# Mutating a nanobody against RamA

The target was the transcriptional activator RamA from Klebsiella pneumoniae.

Target sequence: MTISAQVIDTIVEWIDDNLHQPLRIDDIARHAGYSKWHLQRLFLQYKGESLGRYIRERKLLLAARDLRDTDQRVYDICLKYGFDSQQTFTRVFTRTFNQPPGAYRKENHSRAH

Starting nanobody, numbered sequentially rather than by an antibody scheme: EVQLVESGGGLVQPGGSLRLSCAASGFGFRYLLLGWFRQAPGQEREFVALIKGVSGRTDYSDSARGRFTISRDNAKNTVYLQMNSLKPEDTGVYFCAARVTQEGRRVEEYDYWGQGTQVTVSS

This is the structural model for those sequences.
Amino acid sequence: MTISAQVIDTIVEWIDDNLHQPLRIDDIARHAGYSKWHLQRLFLQYKGESLGRYIRERKLLLAARDLRDTDQRVYDICLKYGFDSQQTFTRVFTRTFNQPPGAYRKENHSRAH
Amino acid sequence: EVQLVESGGGLVQPGGSLRLSCAASGFGFRYLLLGWFRQAPGQEREFVALIKGVSGRTDYSDSARGRFTISRDNAKNTVYLQMNSLKPEDTGVYFCAARVTQEGRRVEEYDYWGQGTQVTVSS
């Protein structure tokens, strides 16, 4: 395993520990000691997807879990994961899960319990 | 939402082998940590094996290490448990489980669960 690949795996683990807060690529790059460009290039090279997509999709999974497992308002979940607006969150969530956040909660919150 | 369905359980003689499959549906399989747990009658669910999402790193319980192998096929949204050198004490219901975060061996830390598949090891 190369040093660069090992660094990227460490960064993935750090990202996963920090998904409950807004994460900007600037902050991740600063933590890793890389420029944004270098970090994004290495991440794409070693993981096969963009860093931005990785973070977004991980946050959507966490949001879906929060909808199922908590009574947090959709607005509060949107803010927790750093989406620009509830409208943006709803659109992206609906595209990903094929239903809006409120409907997702209704279907899955009852079933999970 | 993520749904997990196990298959591949059955009756096998001591020393035999069995391969369990867990088919996942829903968004985000490649990002999930997947695990296998088992429960014998009258016992608590116990950790067997896990495989991390993006890194693919694995971990095993002491009883599974050296005999069982966990693997995943992200193209098929499937995780496997290859069980070799089976013993009567391996008997139980085997559950596939998933979590969004990438650490943990404890039952309460997993976010999604299958319904289980029975494995019986007896002569």

All structures and outcomes here were computed predictions, and no affinity was measured.

## L32F+V54G+Q102N

In the starting nanobody, L32 in CDR1 grazed RamA L61, V54 in CDR2 lay against RamA K47 and Y54, and Q102 in CDR3 met RamA D16. Carrying L32F+V54G+Q102N, the nanobody was predicted to bind much as before. G54 hydrogen-bonded through its backbone to RamA K47, and N102 bonded to RamA E13 and D17, but lost contacts may have offset these gains.

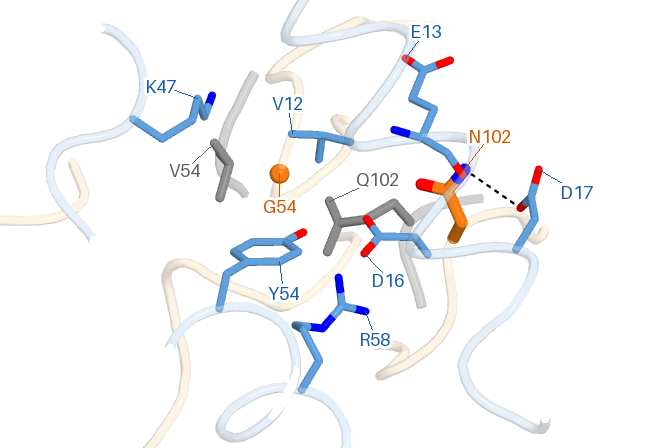
V54G and Q102N near RamA D16, D17, K47 and Y54, with old side chains gray, new ones orange and target residues blue. Each close-up shows one of several predicted models, with close polar atoms joined by dashes; the text counts only contacts that most of the models share.

## V54D+T101W+Y112N

Alongside V54, this variant changed two CDR3 residues: T101, which skimmed RamA R58 and R65, and Y112, which rested on RamA R68. The computed effect on binding was strongly negative. No reliable pose emerged, so the cause stayed unclear.

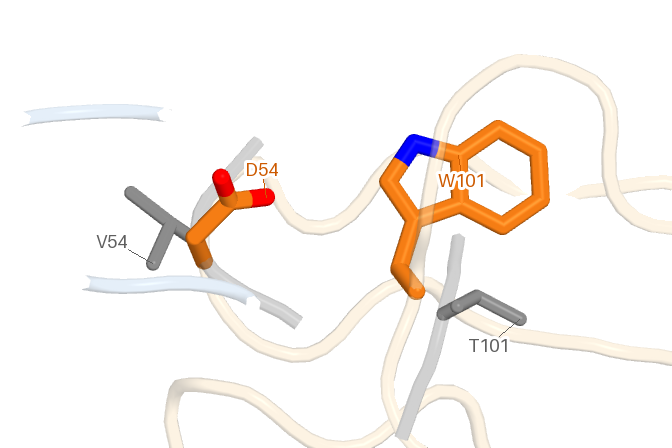
V54D and T101W, with the old binder overlaid on the new pose and no RamA residue close enough to draw.

## L32F+V54A+T101G

Of the binder residues changed here, only V54 sat firmly against RamA, at K47 and Y54. Given these mutations, binding was expected to diminish. The pose was uncertain, though glycine might have made CDR3 too flexible.

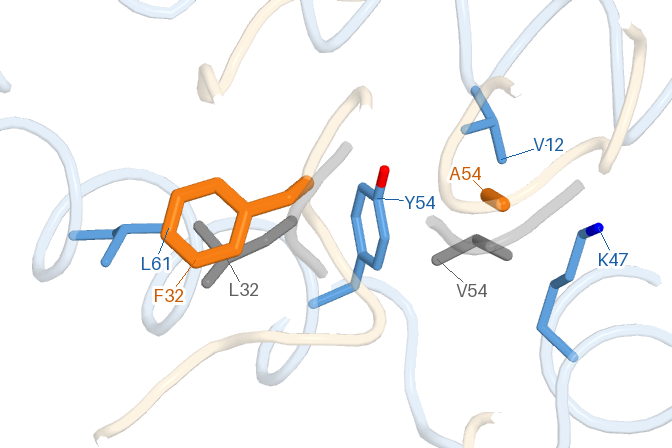
V54A and L32F with RamA V12, K47, Y54 and L61.

## V100I

V100 in CDR3 covered RamA L61 and L62, and its backbone hydrogen-bonded to RamA R58. V100I was predicted to be neutral for binding. Isoleucine kept those contacts and reached RamA R65, suggesting room for an extra methyl group but little reward.

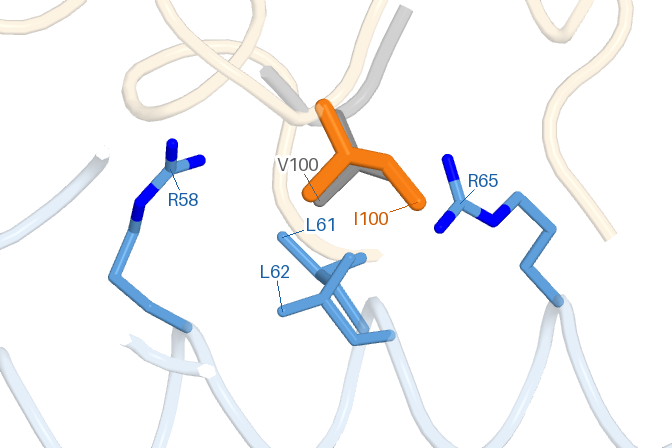
V100I beside RamA R58, L61, L62 and R65.

## Y31W

Y31 in CDR1 nestled among RamA E49, Y54, E57, R58 and L61, hydrogen-bonding to both glutamates. With Y31W, modelled binding came out about equal to the starting design's. Tryptophan kept most of the packing and the bond to RamA E57, so another large aromatic apparently sufficed.

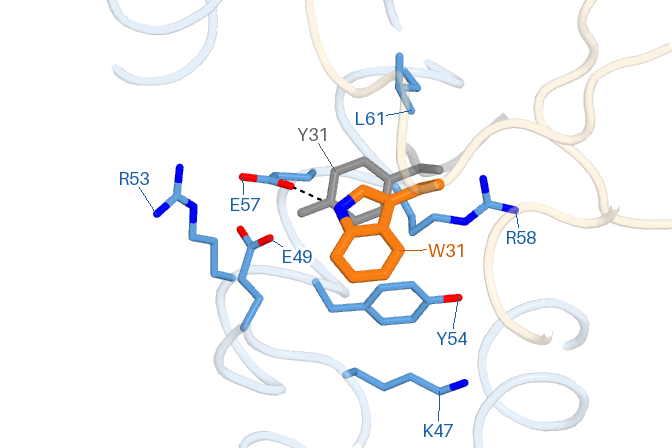
Y31W among RamA E49, Y54, E57, R58 and L61.

## F27N

F27 in CDR1 spanned RamA E57, L61, T96 and F97. Carrying F27N, the nanobody was predicted to be a weaker binder. Asparagine touched only RamA T96, and a hydrogen bond to that residue's backbone probably did not repay the lost nonpolar contact.

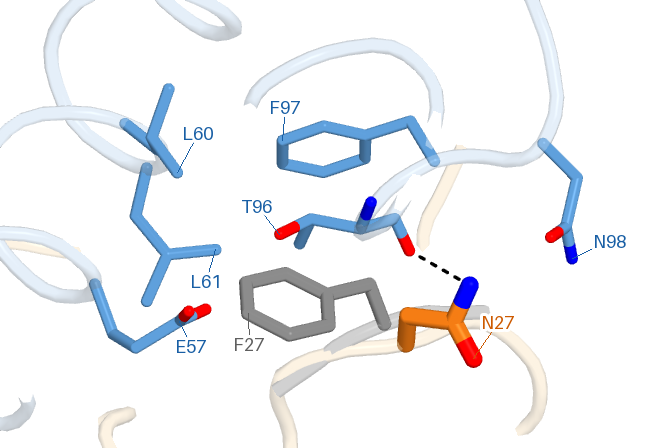
F27N near RamA E57, L61, T96 and F97.

## G28F+Y31D+V100Q

G28 in CDR1 only brushed RamA L61, which binder Y31 and V100 both pressed against. Computed against the starting design, this variant was far worse for binding. It had no dependable pose, but aspartate near RamA E49 and E57 would plausibly be repelled.

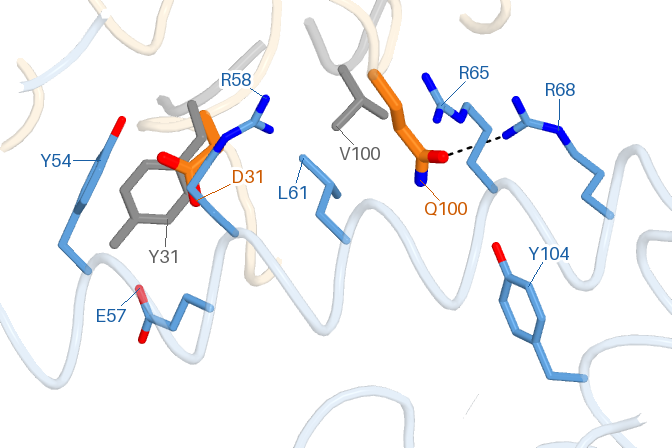
Y31D and V100Q with RamA Y54, E57, R58, L61 and R65.

## R30K+V100F+Q102N

R30 in CDR1 formed a salt bridge with RamA E49, while V100 and Q102 met the target's leucines and D16, respectively. Given this trio, the model expected weaker binding. K30 kept the bridge, but F100 lost the backbone bond to RamA R58, and binder D111 lost its bridge to RamA R65. The bulky ring may have displaced CDR3, although it was not tested alone.

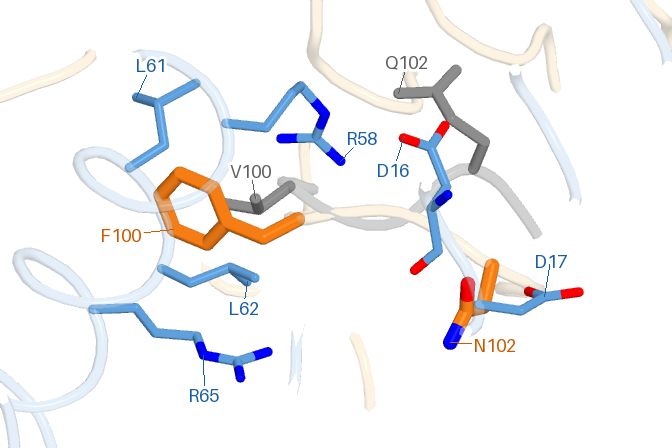
V100F and Q102N near RamA D17, R58, L61, L62 and R65.

## Y31Q+Q102Y+D111E

This variant altered Y31 and Q102 together with CDR3's D111, which paired with RamA R65 and made a backbone bond to RamA R68. The combination was predicted to be unfavorable for binding. Losing the ring at position 31 could have contributed, but the pose was too uncertain to say.

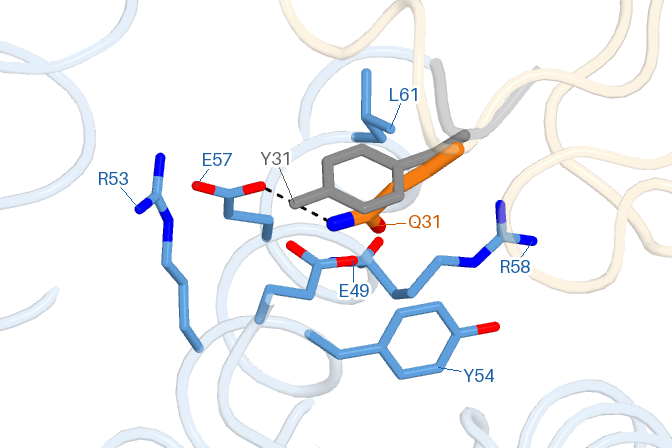
Y31Q with RamA E49, Y54, E57, R58 and L61.

## Y31K+V54E+T101M

Charged residues replaced binder Y31 and V54, both neighbors of RamA Y54, and methionine replaced the lightly engaged T101. With these mutations, predicted binding came out far weaker. No convincing pose was found; putting charges at two packing positions may have been costly.

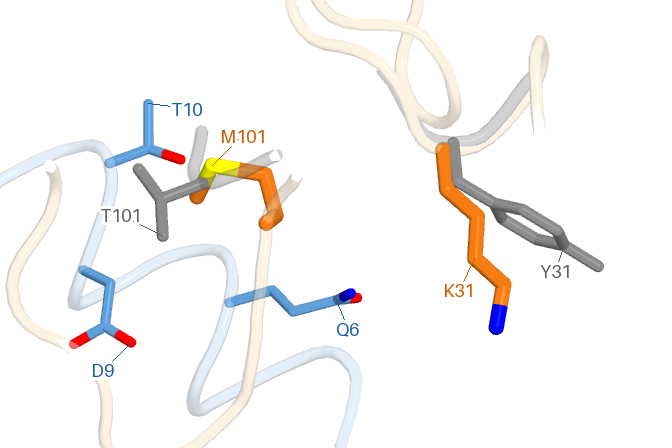
Y31K and T101M with RamA Q6, D9 and T10, the old binder overlaid on the new pose.

## T101E

Binder T101 made only glancing contact with RamA R58 and R65. Carrying T101E, the nanobody was predicted to bind more strongly, and it became the current lead. Glutamate formed a salt bridge with RamA R65, probably exploiting a positive charge that the short, neutral threonine could not.

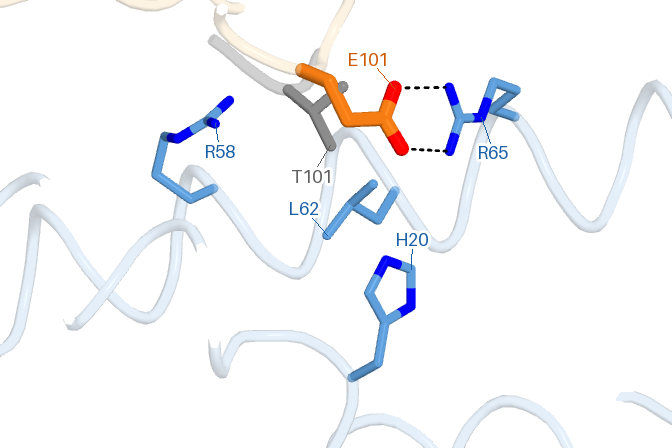
T101E near RamA H20, R58, L62 and R65.

## V54G

In the current lead, V54 leaned on RamA V12, K47 and Y54. The computed effect of V54G on binding was positive, and it was carried forward with T101E. The glycine backbone bonded to RamA K47, while binder S55 gained a hydrogen bond and K52 regained a salt bridge, both with RamA E13. Removing the side chain perhaps let CDR2 settle against this acidic helix.

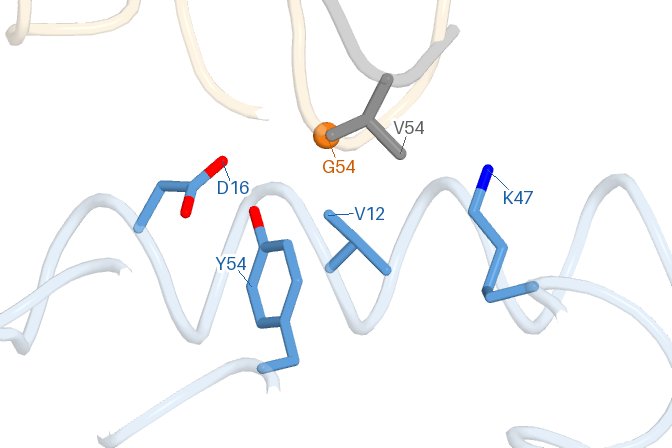
V54G beside RamA V12, D16, K47 and Y54.

## G54A+R99S+E101G

Binder G54 bonded to RamA K47 and E101 to RamA H20 and R65, whereas R99 in CDR3 had no lasting partner. Given these mutations, binding was expected to fall below the current lead's. A54 kept the backbone bond, but G101 lost both polar interactions, and binder K52 lost its bridge to RamA E13. Either loss could have mattered.

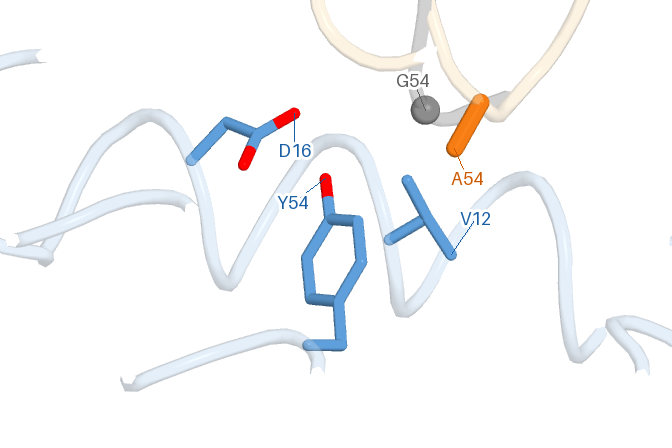
G54A near RamA V12, D16 and Y54.

## G54V+V100I+Q102H

Here G54, bonded to RamA K47, reverted to valine, alongside changes to V100 on the target's leucines and Q102 against RamA D16 and R58. The set was modelled as neutral for binding. V54 recovered its packing and H102 bonded to RamA D17, perhaps balancing binder S55's lost hold on RamA E13.

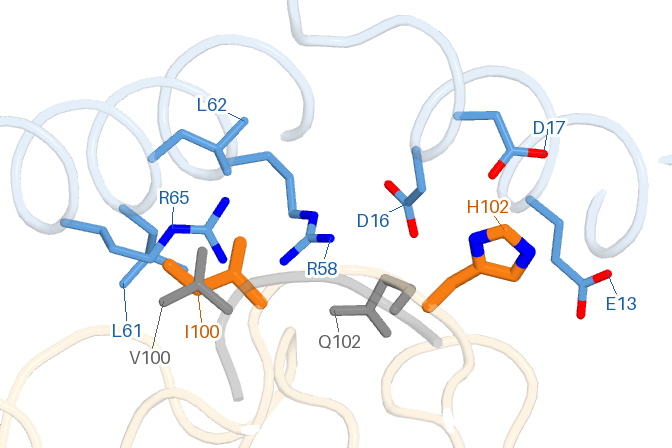
V100I and Q102H with RamA E13, D16, D17, L61 and L62.

## Q102N

Binder Q102, lying against RamA D16 and R58, was shortened by one methylene. With Q102N, predicted binding came out level with the current lead's. Asparagine hydrogen-bonded to RamA D16 but no longer reached RamA R58, apparently an even trade.

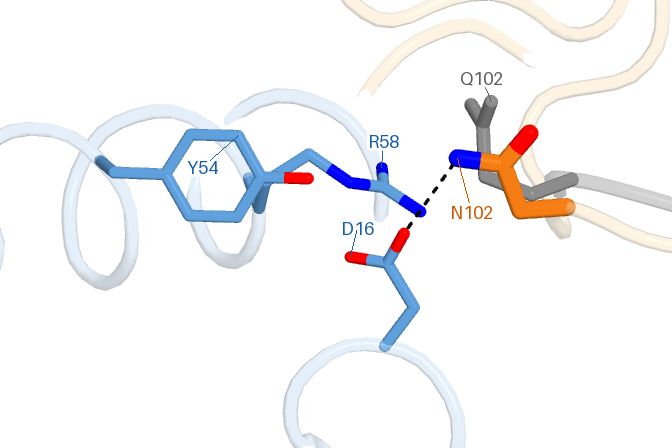
Q102N beside RamA D16, Y54 and R58.

## F27Q

Binder F27 still covered RamA E57, L61, T96 and F97. Carrying F27Q, the nanobody was predicted to bind no differently from the current lead. Glutamine retained contact with RamA F97, which the shorter asparagine had lost. That may explain the tolerance, though the two were tested in different backgrounds.

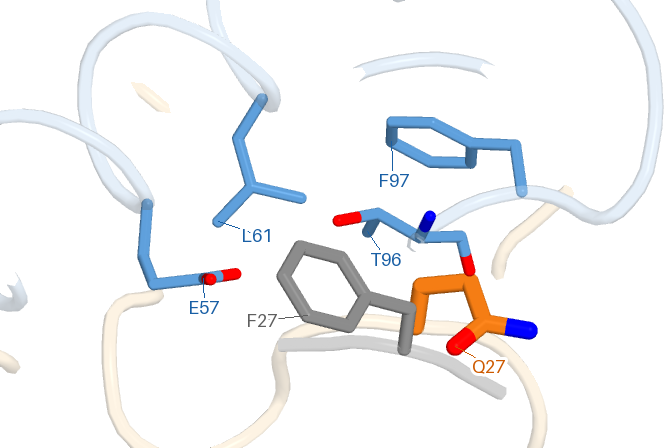
F27Q near RamA E57, L61, T96 and F97.

## F27Q+R99S+Q102N

This variant combined the mutations facing RamA F97 and D16 with replacement of the binder's unengaged R99. Computed against the current lead, it was better for binding, and all three mutations were kept. Q27 lay on RamA T96 and F97, N102 bonded to RamA E13 and D17, and binder D111 regained its bridge to RamA R65. Removing R99's charge might have eased CDR3's approach to that arginine, but R99S was never tested alone, so the gain belonged to the combination.

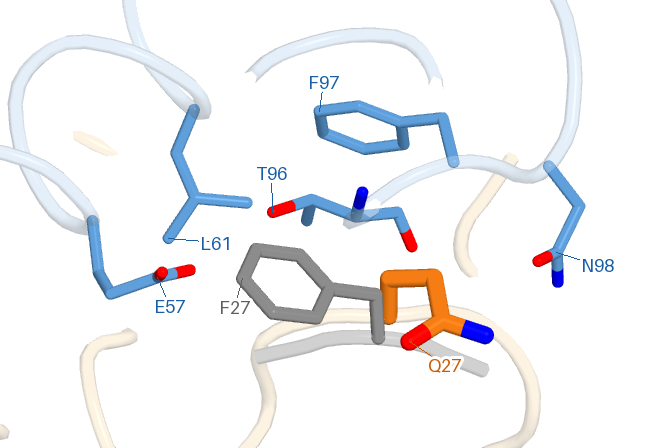
F27Q with RamA E57, L61, T96, F97 and N98.

## R57M

R57 in CDR2 lay along RamA D9 and E13, hydrogen-bonding to the target's T10 and Q6 backbone. Given R57M, the model expected essentially unaltered binding, and arginine stayed. Methionine touched only RamA E13, and the contacts did not explain why losing those bonds cost so little.

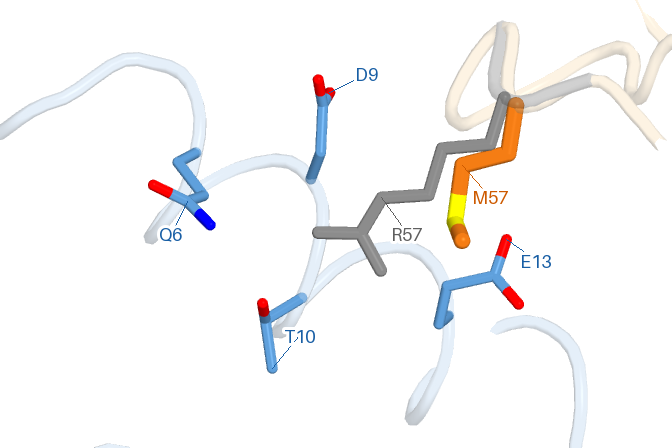
R57M beside RamA Q6, D9, T10 and E13.

## Y31Q

Binder Y31 remained bonded to RamA E49 and surrounded by the target's Y54, E57, R58 and L61. Y31Q was predicted to be strongly unfavorable for binding. Glutamine bonded to RamA E57 but lost the target's E49 and L61, and binder D111 also shed contacts. The ring probably helped seat the wider interface.

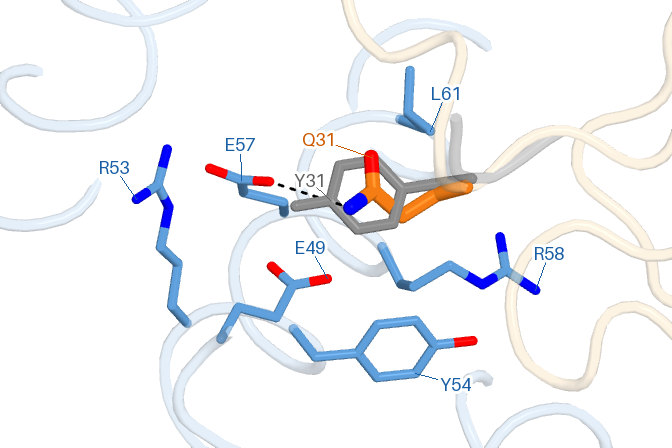
Y31Q among RamA E49, Y54, E57, R58 and L61.

## F27Q+V54G+R99S+T101E+Q102N

The best design carried these five mutations. It had a confidently modelled interface and was predicted to bind far better than the starting nanobody.

Final sequence: EVQLVESGGGLVQPGGSLRLSCAASGQGFRYLLLGWFRQAPGQEREFVALIKGGSGRTDYSDSARGRFTISRDNAKNTVYLQMNSLKPEDTGVYFCAASVENEGRRVEEYDYWGQGTQVTVSS

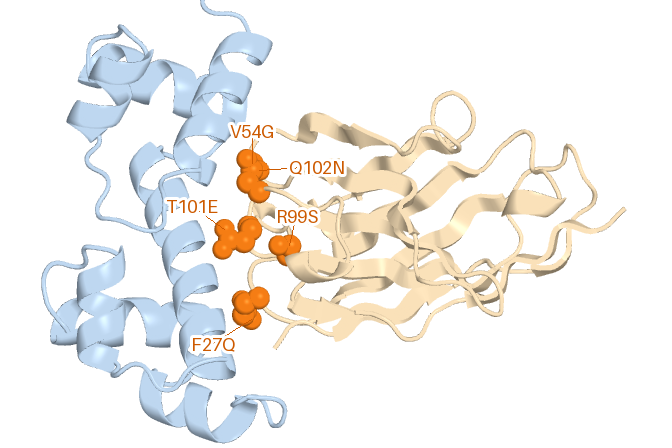
The final complex, with RamA pale blue, the nanobody pale orange and side chains that differ from the start as orange spheres.

The predictions favored a large aromatic at binder position 31, set against RamA Y54, E57 and R58, and valine or isoleucine at 100, over RamA L61 and L62. Around that core, they favored glutamate at 101, joining binder D111 on RamA R65, and glycine at 54, with its CDR2 neighbors engaging RamA E13. Glutamine at 27 and asparagine at 102 were neutral singly but favorable together with serine at 99, while position 57 tolerated arginine or methionine.

The clearest changes to avoid were glutamine at 31 and asparagine at 27. Charges at 31, acids at 54, phenylalanine or glutamine at 100, and glycine or large nonpolar residues at 101 appeared only in combinations predicted to bind more weakly, so their individual costs remained uncertain.